The target was a DUF7740 domain-containing protein.

Target sequence: MSEVSREVCEEYLDALVTVELAAKLAQKDGRKVNGAIRATVNALLPRLSDRKVHGIFTGLARQPFPDGALKMLRRQLDSMVGEPA

Starting minibinder sequence: SQAEAALALLDGLREQYRGDRRLFNLAEVAKDIIRAGPESTVSHVLAAFQIRRIARRARRKGLPVREREIAGALEAMRDLLDRYADPIREVDPD

Computed backbone of the complex, before any changes:
């Protein structure tokens, strides 16, 4: 069982959901998904409390097809936040 | 201007929830998104989404919520929220 702080996980889940929405909005408008992710990550990074994990979000912005990585990360964070104890 | 109105509301939310890191940061991110693209449809949809998240989370925490001001801002963005309802629902089914 991971002992990662629930607060940190919730903070990163908040950020991830914002990135997911930016990607879906870009897809709906037929715009570059990677560009939308990068712009959103640039707004998020200064507000993330743990700078050691910034690489995770920077890496998402560099992937040409980030959907799989987003889905896996979201599933992992949801599991960690949703566990009661 | 739409951007100025959004930034003013977000400034107020940021100050109101300064004691709550997650709420403060949701407001600050929305402000940064608007500043980066003040005429961008995507930026305004993201900011509206953040405002909804702030309100919902503040209600769950039992914090005071500026309901009239938030409702007015979201109503002003209703056409955008309706146009992008499907993507919004996919990331936040509520």
């Amino acid at each position: 069982m991971s002992e990662v702080s629930r607060e940190v996980c919730e903070e990163y889940l908040d950020a991830l959901v914002t990135v997911e929405l930016a990607a879906k909005l870009a897809q709906k408008d037929g715009r570059k998904v990677n560009g939308a992710i990068r712009a959103t990550v640039n707004a998020l990074l200064p507000r993330l409390s743990d700078r050691k994990v910034h690489g995770i979000f920077t890496g998402l912005a560099r992937q040409p097809f980030p959907d799989g990585a987003l889905k896996m990360l979201r599933r992992q964070l949801d599991s960690m936040v949703g566990e009661p104890a | 201007s739409q951007a100025e109105a959004a930034l003013a509301l977000l400034d107020g939310l940021r100050e109101q929830y300064r004691g709550d890191r997650r709420l403060f940061n949701l407001a600050e991110v929305a402000k940064d998104i608007i500043r980066a693209g003040p005429e961008s449809t995507v930026s305004h949809v993201l900011a509206a989404f953040q405002i909804r998240r702030i309100a919902r989370r503040a209600r769950r925490k039992g914090l005071p919520v500026r309901e009239r001001e938030i409702a007015g801002a979201l109503e002003a963005m209703r056409d955008l929220l309706d146009r992008y309802a499907d993507p919004i629902r996919e990331v936040d089914p509520d």

All structures and changes in binding described here were computed, and none was measured.

## Round 1

The starting binder, the first parent, received Arg53Ser, Arg83Leu and Glu90Trp. Arg53, on helix 3, had formed a salt bridge with target Asp14, packed against Val17 and hydrogen-bonded to Thr18. On helix 4, Arg83 had grazed target Lys28, and Glu90 had paired with target Lys24.

Our calculations indicated that these substitutions strongly disfavored complex formation, and the parent was kept. No reliable binding mode emerged. Removing charge pairs from both helices at once may have been responsible.

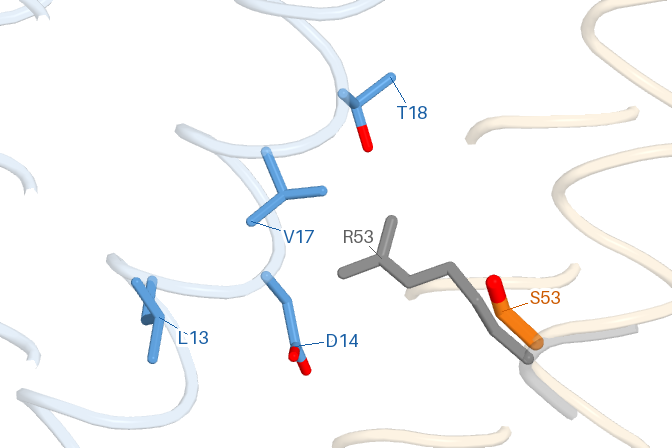
Arg53Ser overlaid on the parent's pose, with the old side chain in gray, the new one in orange, and target Leu13, Asp14, Val17 and Thr18 in blue. Each close-up shows one of several predicted models, with close polar atoms joined by dashes; the description keeps to bonds found in a majority of the models.

## Round 2

Glu69Asp and Pro87Ala both altered helix 4. Glu69 had made no persistent target contact, whereas Pro87 had rested against target Lys24, Leu25 and Lys28.

Predicted binding stayed level, and the parent was retained. Asp69 remained off the interface, and Ala87 only brushed target Leu21, Lys24 and Leu25, suggesting that close packing by the proline was dispensable.

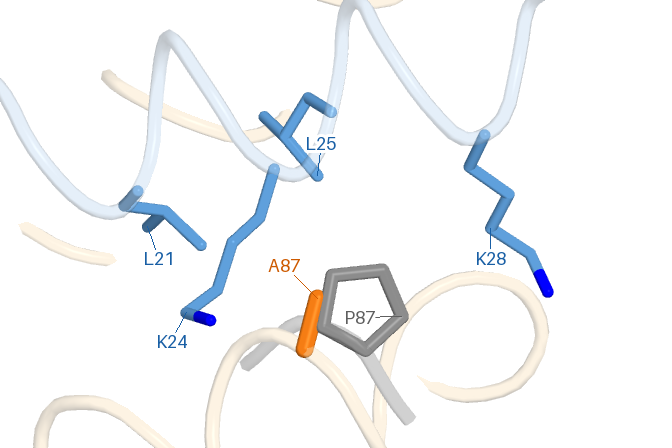
Pro87Ala with target Leu21, Lys24, Leu25 and Lys28.

## Round 3

Val29Tyr and Val91Trp enlarged two valines. Val29, on helix 2, had touched target Leu44 and Arg47. Val91, on helix 4, had sat among target Val17, Glu20, Leu21 and Lys24, with a backbone hydrogen bond to target Arg74.

With both present, modelled binding appeared greatly diminished, and neither was kept. The variant could not be placed with confidence, perhaps because one or both rings exceeded the space a valine had filled.

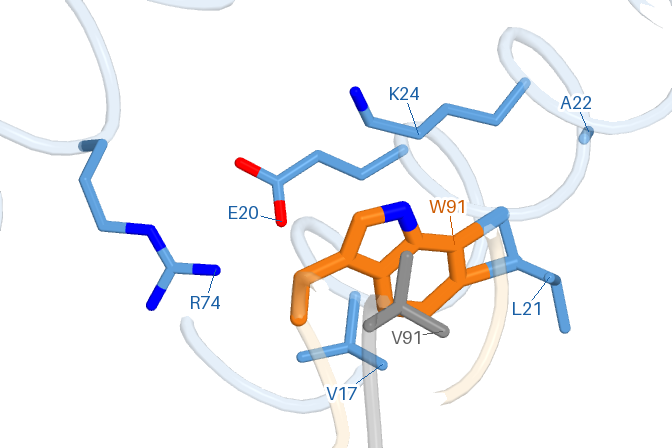
Val91Trp with target Val17, Glu20, Leu21, Lys24 and Arg74.

## Round 4

Phe49Trp, on helix 3, was combined with Tyr84Met and Val91Gln on helix 4. Phe49 and Val91 had both covered target Val17 and Leu21. Tyr84 had lain against target Leu25, Lys28 and Asp29, hydrogen-bonding to the last.

The variant was predicted to be a much weaker binder than the parent and was discarded. Its contacts were unresolved, but added bulk or a polar amide may have suited this hydrophobic patch poorly.

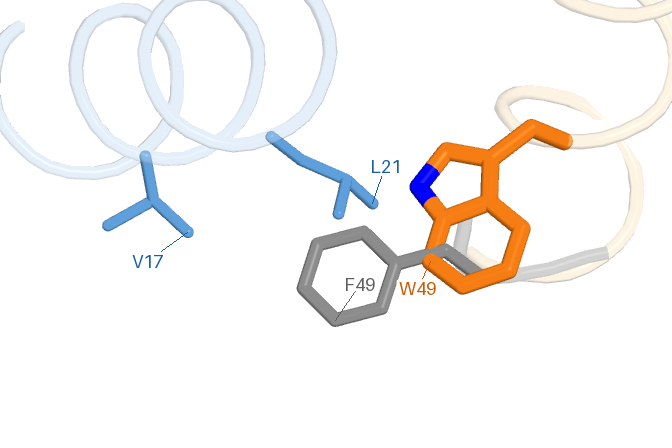
Phe49Trp overlaid on the parent's pose, with target Val17 and Leu21.

## Round 5

Val42Ile and Arg53Glu were made in helix 3. Val42 had contacted target Leu25, and Arg53 had engaged target Asp14, Val17 and Thr18.

Our calculations indicated that the pair favored complex formation, and the variant became the parent. Ile42 kept target Leu25 and also reached Ala26 and Arg31, while Glu53 made no lasting contact. The extra packing may have outweighed the lost salt bridge, although neither substitution was tested alone.

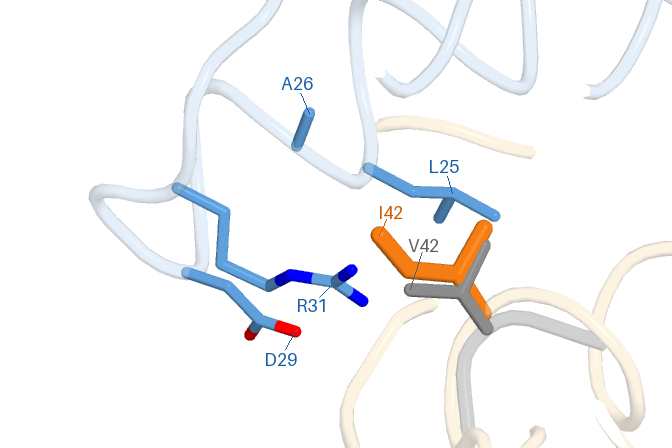
Val42Ile with target Leu25, Ala26, Asp29 and Arg31.

## Round 6

Asp32Leu was paired with Ser40Arg. Asp32, on helix 2, had touched target Ala43 and formed a salt bridge with target Arg47. Ser40, in a loop, had lightly contacted target Arg31.

Computed binding dropped sharply, so the parent stood. No dependable complex was obtained. Leucine could not replace the charge pairing with target Arg47, and an arginine near target Arg31 may have added repulsion.

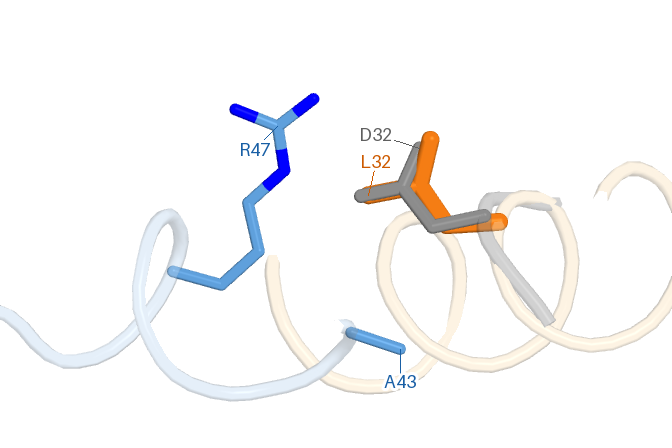
Asp32Leu with target Ala43 and Arg47.

## Round 7

Asp11Arg, on helix 1, and Met77Leu, on helix 4, replaced residues that had made no consistent target contact.

In their presence, predicted binding appeared severely diminished, and both were dropped. The binding mode was uncertain, and the parent's contacts did not explain the loss. An effect on the binder's own fold was one possibility.

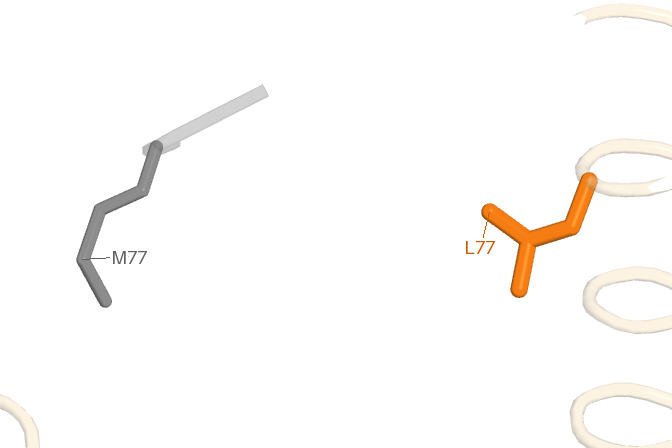
Met77Leu overlaid on the parent's pose, with no target residue near enough to draw.

## Round 8

Arg57Phe and Tyr84Ile were introduced together. Arg57, on helix 3, had formed a salt bridge with target Asp14, and Tyr84 had spanned target Leu25, Lys28 and Asp29.

This variant was computed to bind far more weakly than the parent and was set aside. It lacked a credible pose. The short, branched isoleucine may have failed to cover the surface beneath the tyrosine ring, though Phe57 could also have contributed.

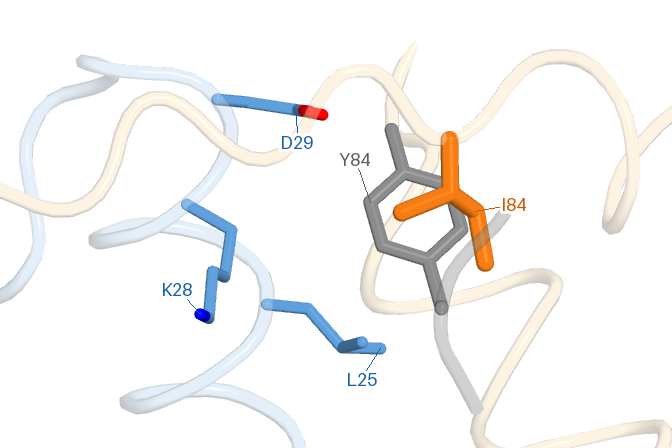
Tyr84Ile overlaid on the parent's pose, with target Leu25, Lys28 and Asp29.

## Round 9

Val29Thr was combined with Arg57Ile. Val29 had packed against target Leu44 and Arg47, and Arg57 had paired with target Asp14.

By our calculations, the substitutions favored complex formation, and both were carried forward. Thr29, similar in shape to valine, touched only target Leu44, and Ile57 had no stable target partner. Because contacts were only lost, they did not explain the gain, but the Arg57 salt bridge seemed unnecessary.

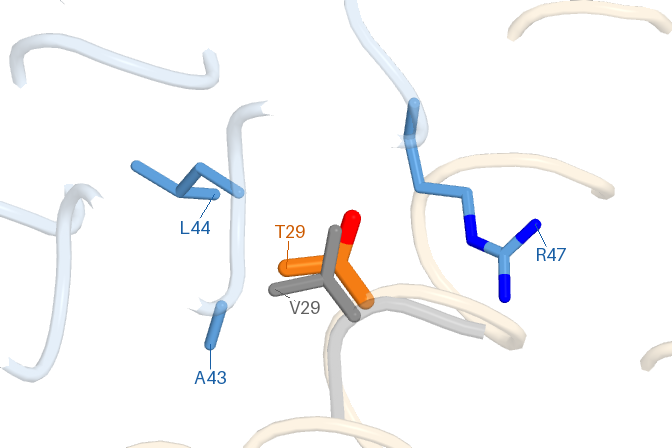
Val29Thr with target Ala43, Leu44 and Arg47.

## Round 10

The reversion Thr29Val accompanied Pro87Leu. Thr29 had touched target Leu44, and Pro87 had lain against target Lys24, Leu25 and Lys28.

Modelled binding held about level, leaving the parent in place. Val29 regained target Arg47, and Leu87 met the same residues as proline. As with alanine earlier, position 87 seemed tolerant of another nonpolar side chain.

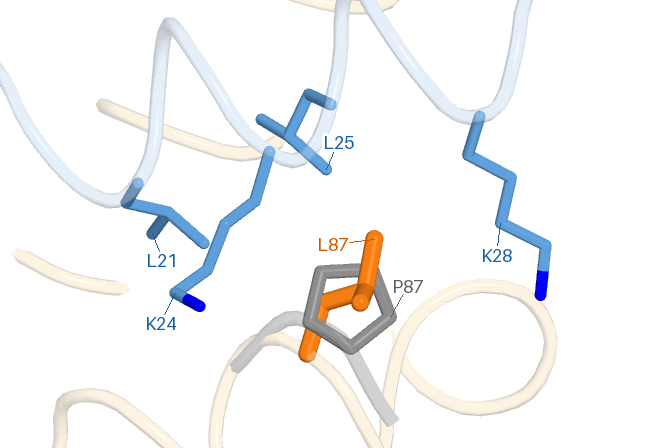
Pro87Leu with target Leu21, Lys24, Leu25 and Lys28.

## Round 11

The substitutions were Glu28Tyr, Tyr84Met and Val91Tyr. Glu28, on helix 2, had formed a salt bridge with target Arg47. Tyr84 had covered target Leu25, Lys28 and Asp29, and Val91 had nestled among target Val17, Glu20, Leu21 and Lys24.

With all three, computed binding appeared much diminished, and none was adopted. No trustworthy pose was found. The lost charge at 28, the lost ring at 84 and crowding at 91 were all plausible causes.

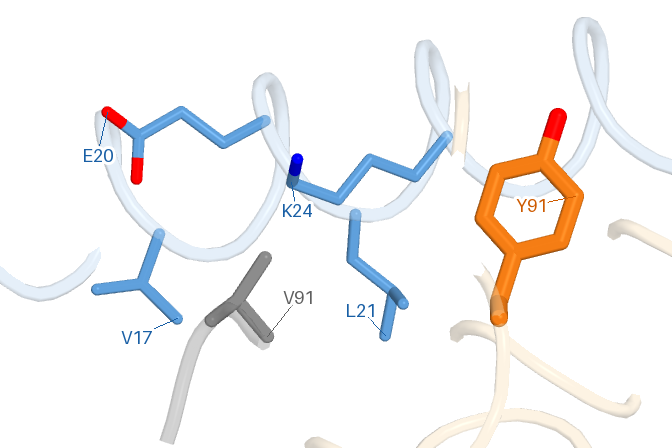
Val91Tyr overlaid on the parent's pose, with target Val17, Glu20, Leu21 and Lys24.

## Round 12

Arg22Phe and Gln50Phe placed rings on helices 2 and 3, respectively. Arg22 had formed salt bridges with target Glu10 and Asp14, while Gln50 had just reached target Thr18.

The variant was predicted to be a far weaker binder than the parent, which was retained. Its interface could not be defined. Phenylalanine probably complemented the acidic patch poorly, although bulk at position 50 was not excluded as a cause.

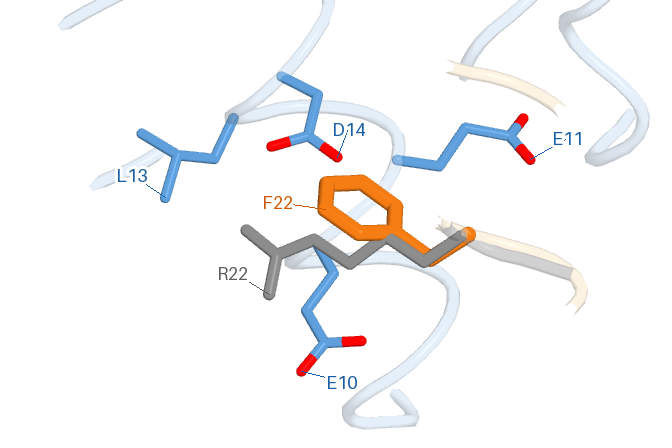
Arg22Phe overlaid on the parent's pose, with target Glu10, Glu11, Leu13 and Asp14.

## Round 13

Arg83His and Tyr84Phe changed neighbors on helix 4. Arg83 had grazed target Lys28, and Tyr84 had supplemented its packing with a hydrogen bond to target Asp29.

Our calculations indicated that the pair was roughly neutral toward complex formation, and the parent was kept. His83 still grazed target Lys28. Phe84 covered target Leu25, Lys28 and Asp29 without the hydrogen bond, and binder Ile88 lost contact with target Leu21. The ring at 84 thus seemed to matter more than its hydroxyl.

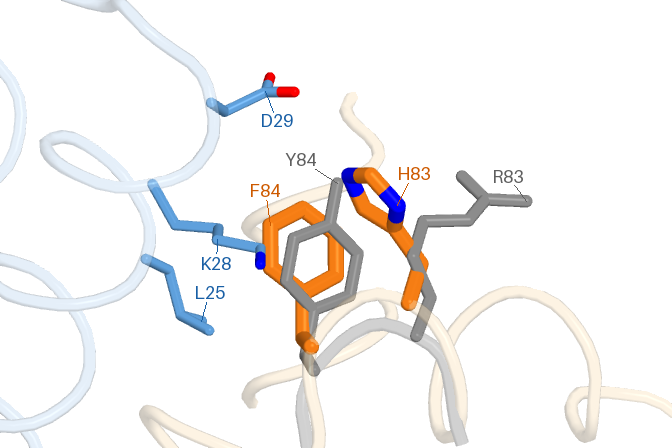
Tyr84Phe and Arg83His with target Leu25, Lys28 and Asp29.

## Round 14

Helix 3 received Phe49Leu, Gln50Leu and the reversion Glu53Arg. Phe49 had covered target Val17 and Leu21, Gln50 had brushed target Thr18, and Glu53 had lacked a steady target partner.

Predicted binding rose, and this variant became the parent. Leu49 and Leu50 kept their predecessors' contacts, while Arg53 recovered the salt bridge to target Asp14 and packing against Val17. Elsewhere, binder Arg21 lost a hydrogen bond to target Ser49, and binder Leu46 and Pro87 parted from target Leu25 and Lys28, respectively. Restoring a positive charge near target Asp14 plausibly helped, but its effect was not separated from that of the leucines.

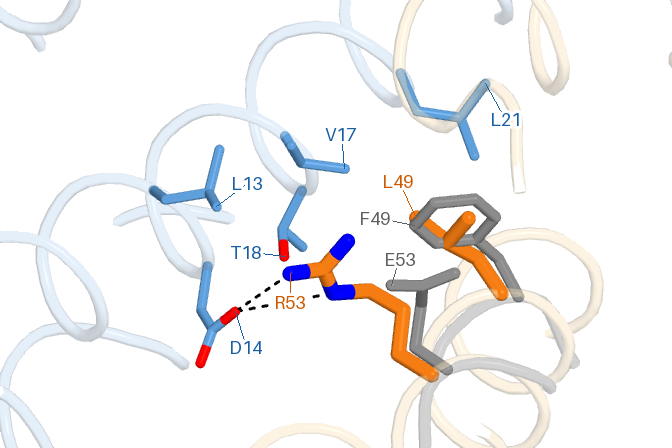
Phe49Leu and Glu53Arg with target Asp14, Val17, Thr18 and Leu21.

## Round 15

Thr29Val, His44Phe and Leu49Phe were combined. Thr29 had touched target Leu44, and Leu49 had contacted target Val17 and Leu21. His44, on helix 3, had made no regular target contact.

In their presence, modelled binding appeared unaffected, and the parent remained. Val29 added target Arg47, Phe44 stayed off the interface, and Phe49 matched leucine's contacts. Binder Leu46 exchanged target Thr18 for Leu25. Positions 29 and 49 each seemed to accept either residue.

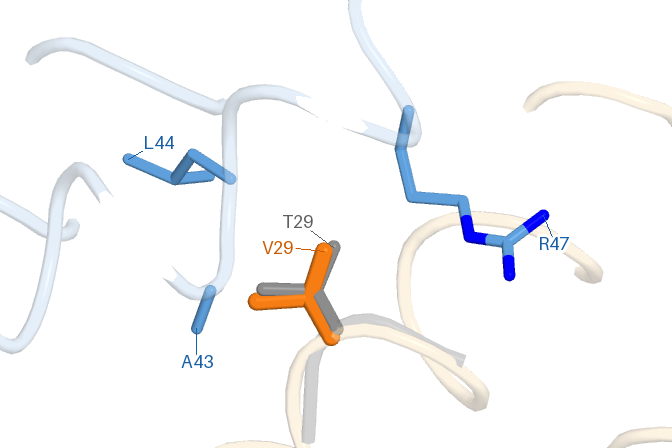
Thr29Val with target Ala43, Leu44 and Arg47.

## Round 16

Asn25Glu was made with Ile42Gln. Asn25, on helix 2, had leaned on target Arg47, and Ile42 had packed against target Leu25 and Ala26.

The variant was predicted to bind about as well as the parent and was not adopted. Glu25 formed a salt bridge with target Arg47, and Gln42 kept target Leu25 while trading Ala26 for a hydrogen bond to Asp29. Binder Arg21 and Leu46 regained target Ser49 and Leu25, respectively. The cost of desolvating the new polar groups may have offset these contacts.

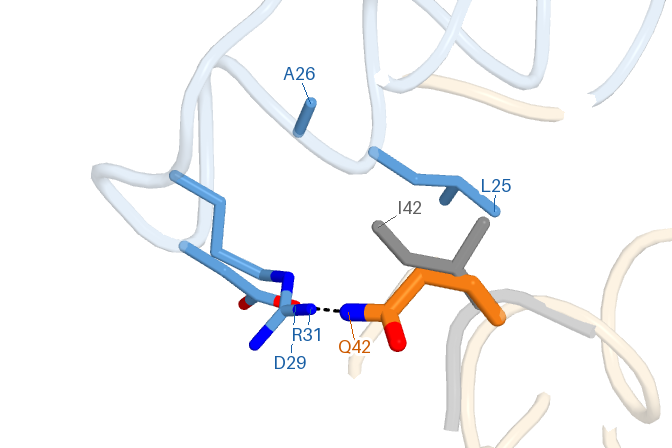
Ile42Gln with target Leu25, Ala26, Asp29 and Arg31.

## Final design

The best design came from round 14 and was predicted to bind far better than the start, from which it differed by Val29Thr, Val42Ile, Phe49Leu, Gln50Leu and Arg57Ile.

Final sequence: SQAEAALALLDGLREQYRGDRRLFNLAETAKDIIRAGPESTISHVLAALLIRRIARIARRKGLPVREREIAGALEAMRDLLDRYADPIREVDPD

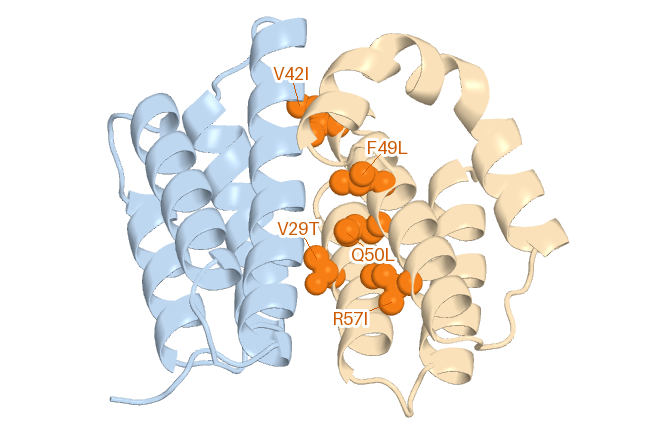
The final complex, with the target in pale blue, the binder in pale orange and side chains differing from the start as orange spheres.

The predictions favored a hydrophobic binder face over target Val17, Leu21 and Leu25, built from Ile42, Val45, Leu46 and Leu49 on helix 3 and Tyr84, Pro87, Ile88 and Val91 on helix 4. Tyrosine or phenylalanine suited position 84, leucine or phenylalanine suited 49, and positions 42 and 87 tolerated several side chains. A compact threonine or valine at binder position 29 fitted against target Leu44.

Around that face, the favored designs carried complementary charges: binder Arg22 at target Glu10 and Asp14, binder Glu28 and Asp32 at target Arg47, and binder Glu90 at target Lys24. Binder Arg53 also paired with target Asp14 in the best design, although neither it nor Arg57 was indispensable.

The predictions argued against large aromatics at binder positions 29 and 91, loss of the ring at 84, and hydrophobic replacement of the charges at 22, 28, 32 and 90. Because substitutions were always made in groups, each of these preferences remained an inference.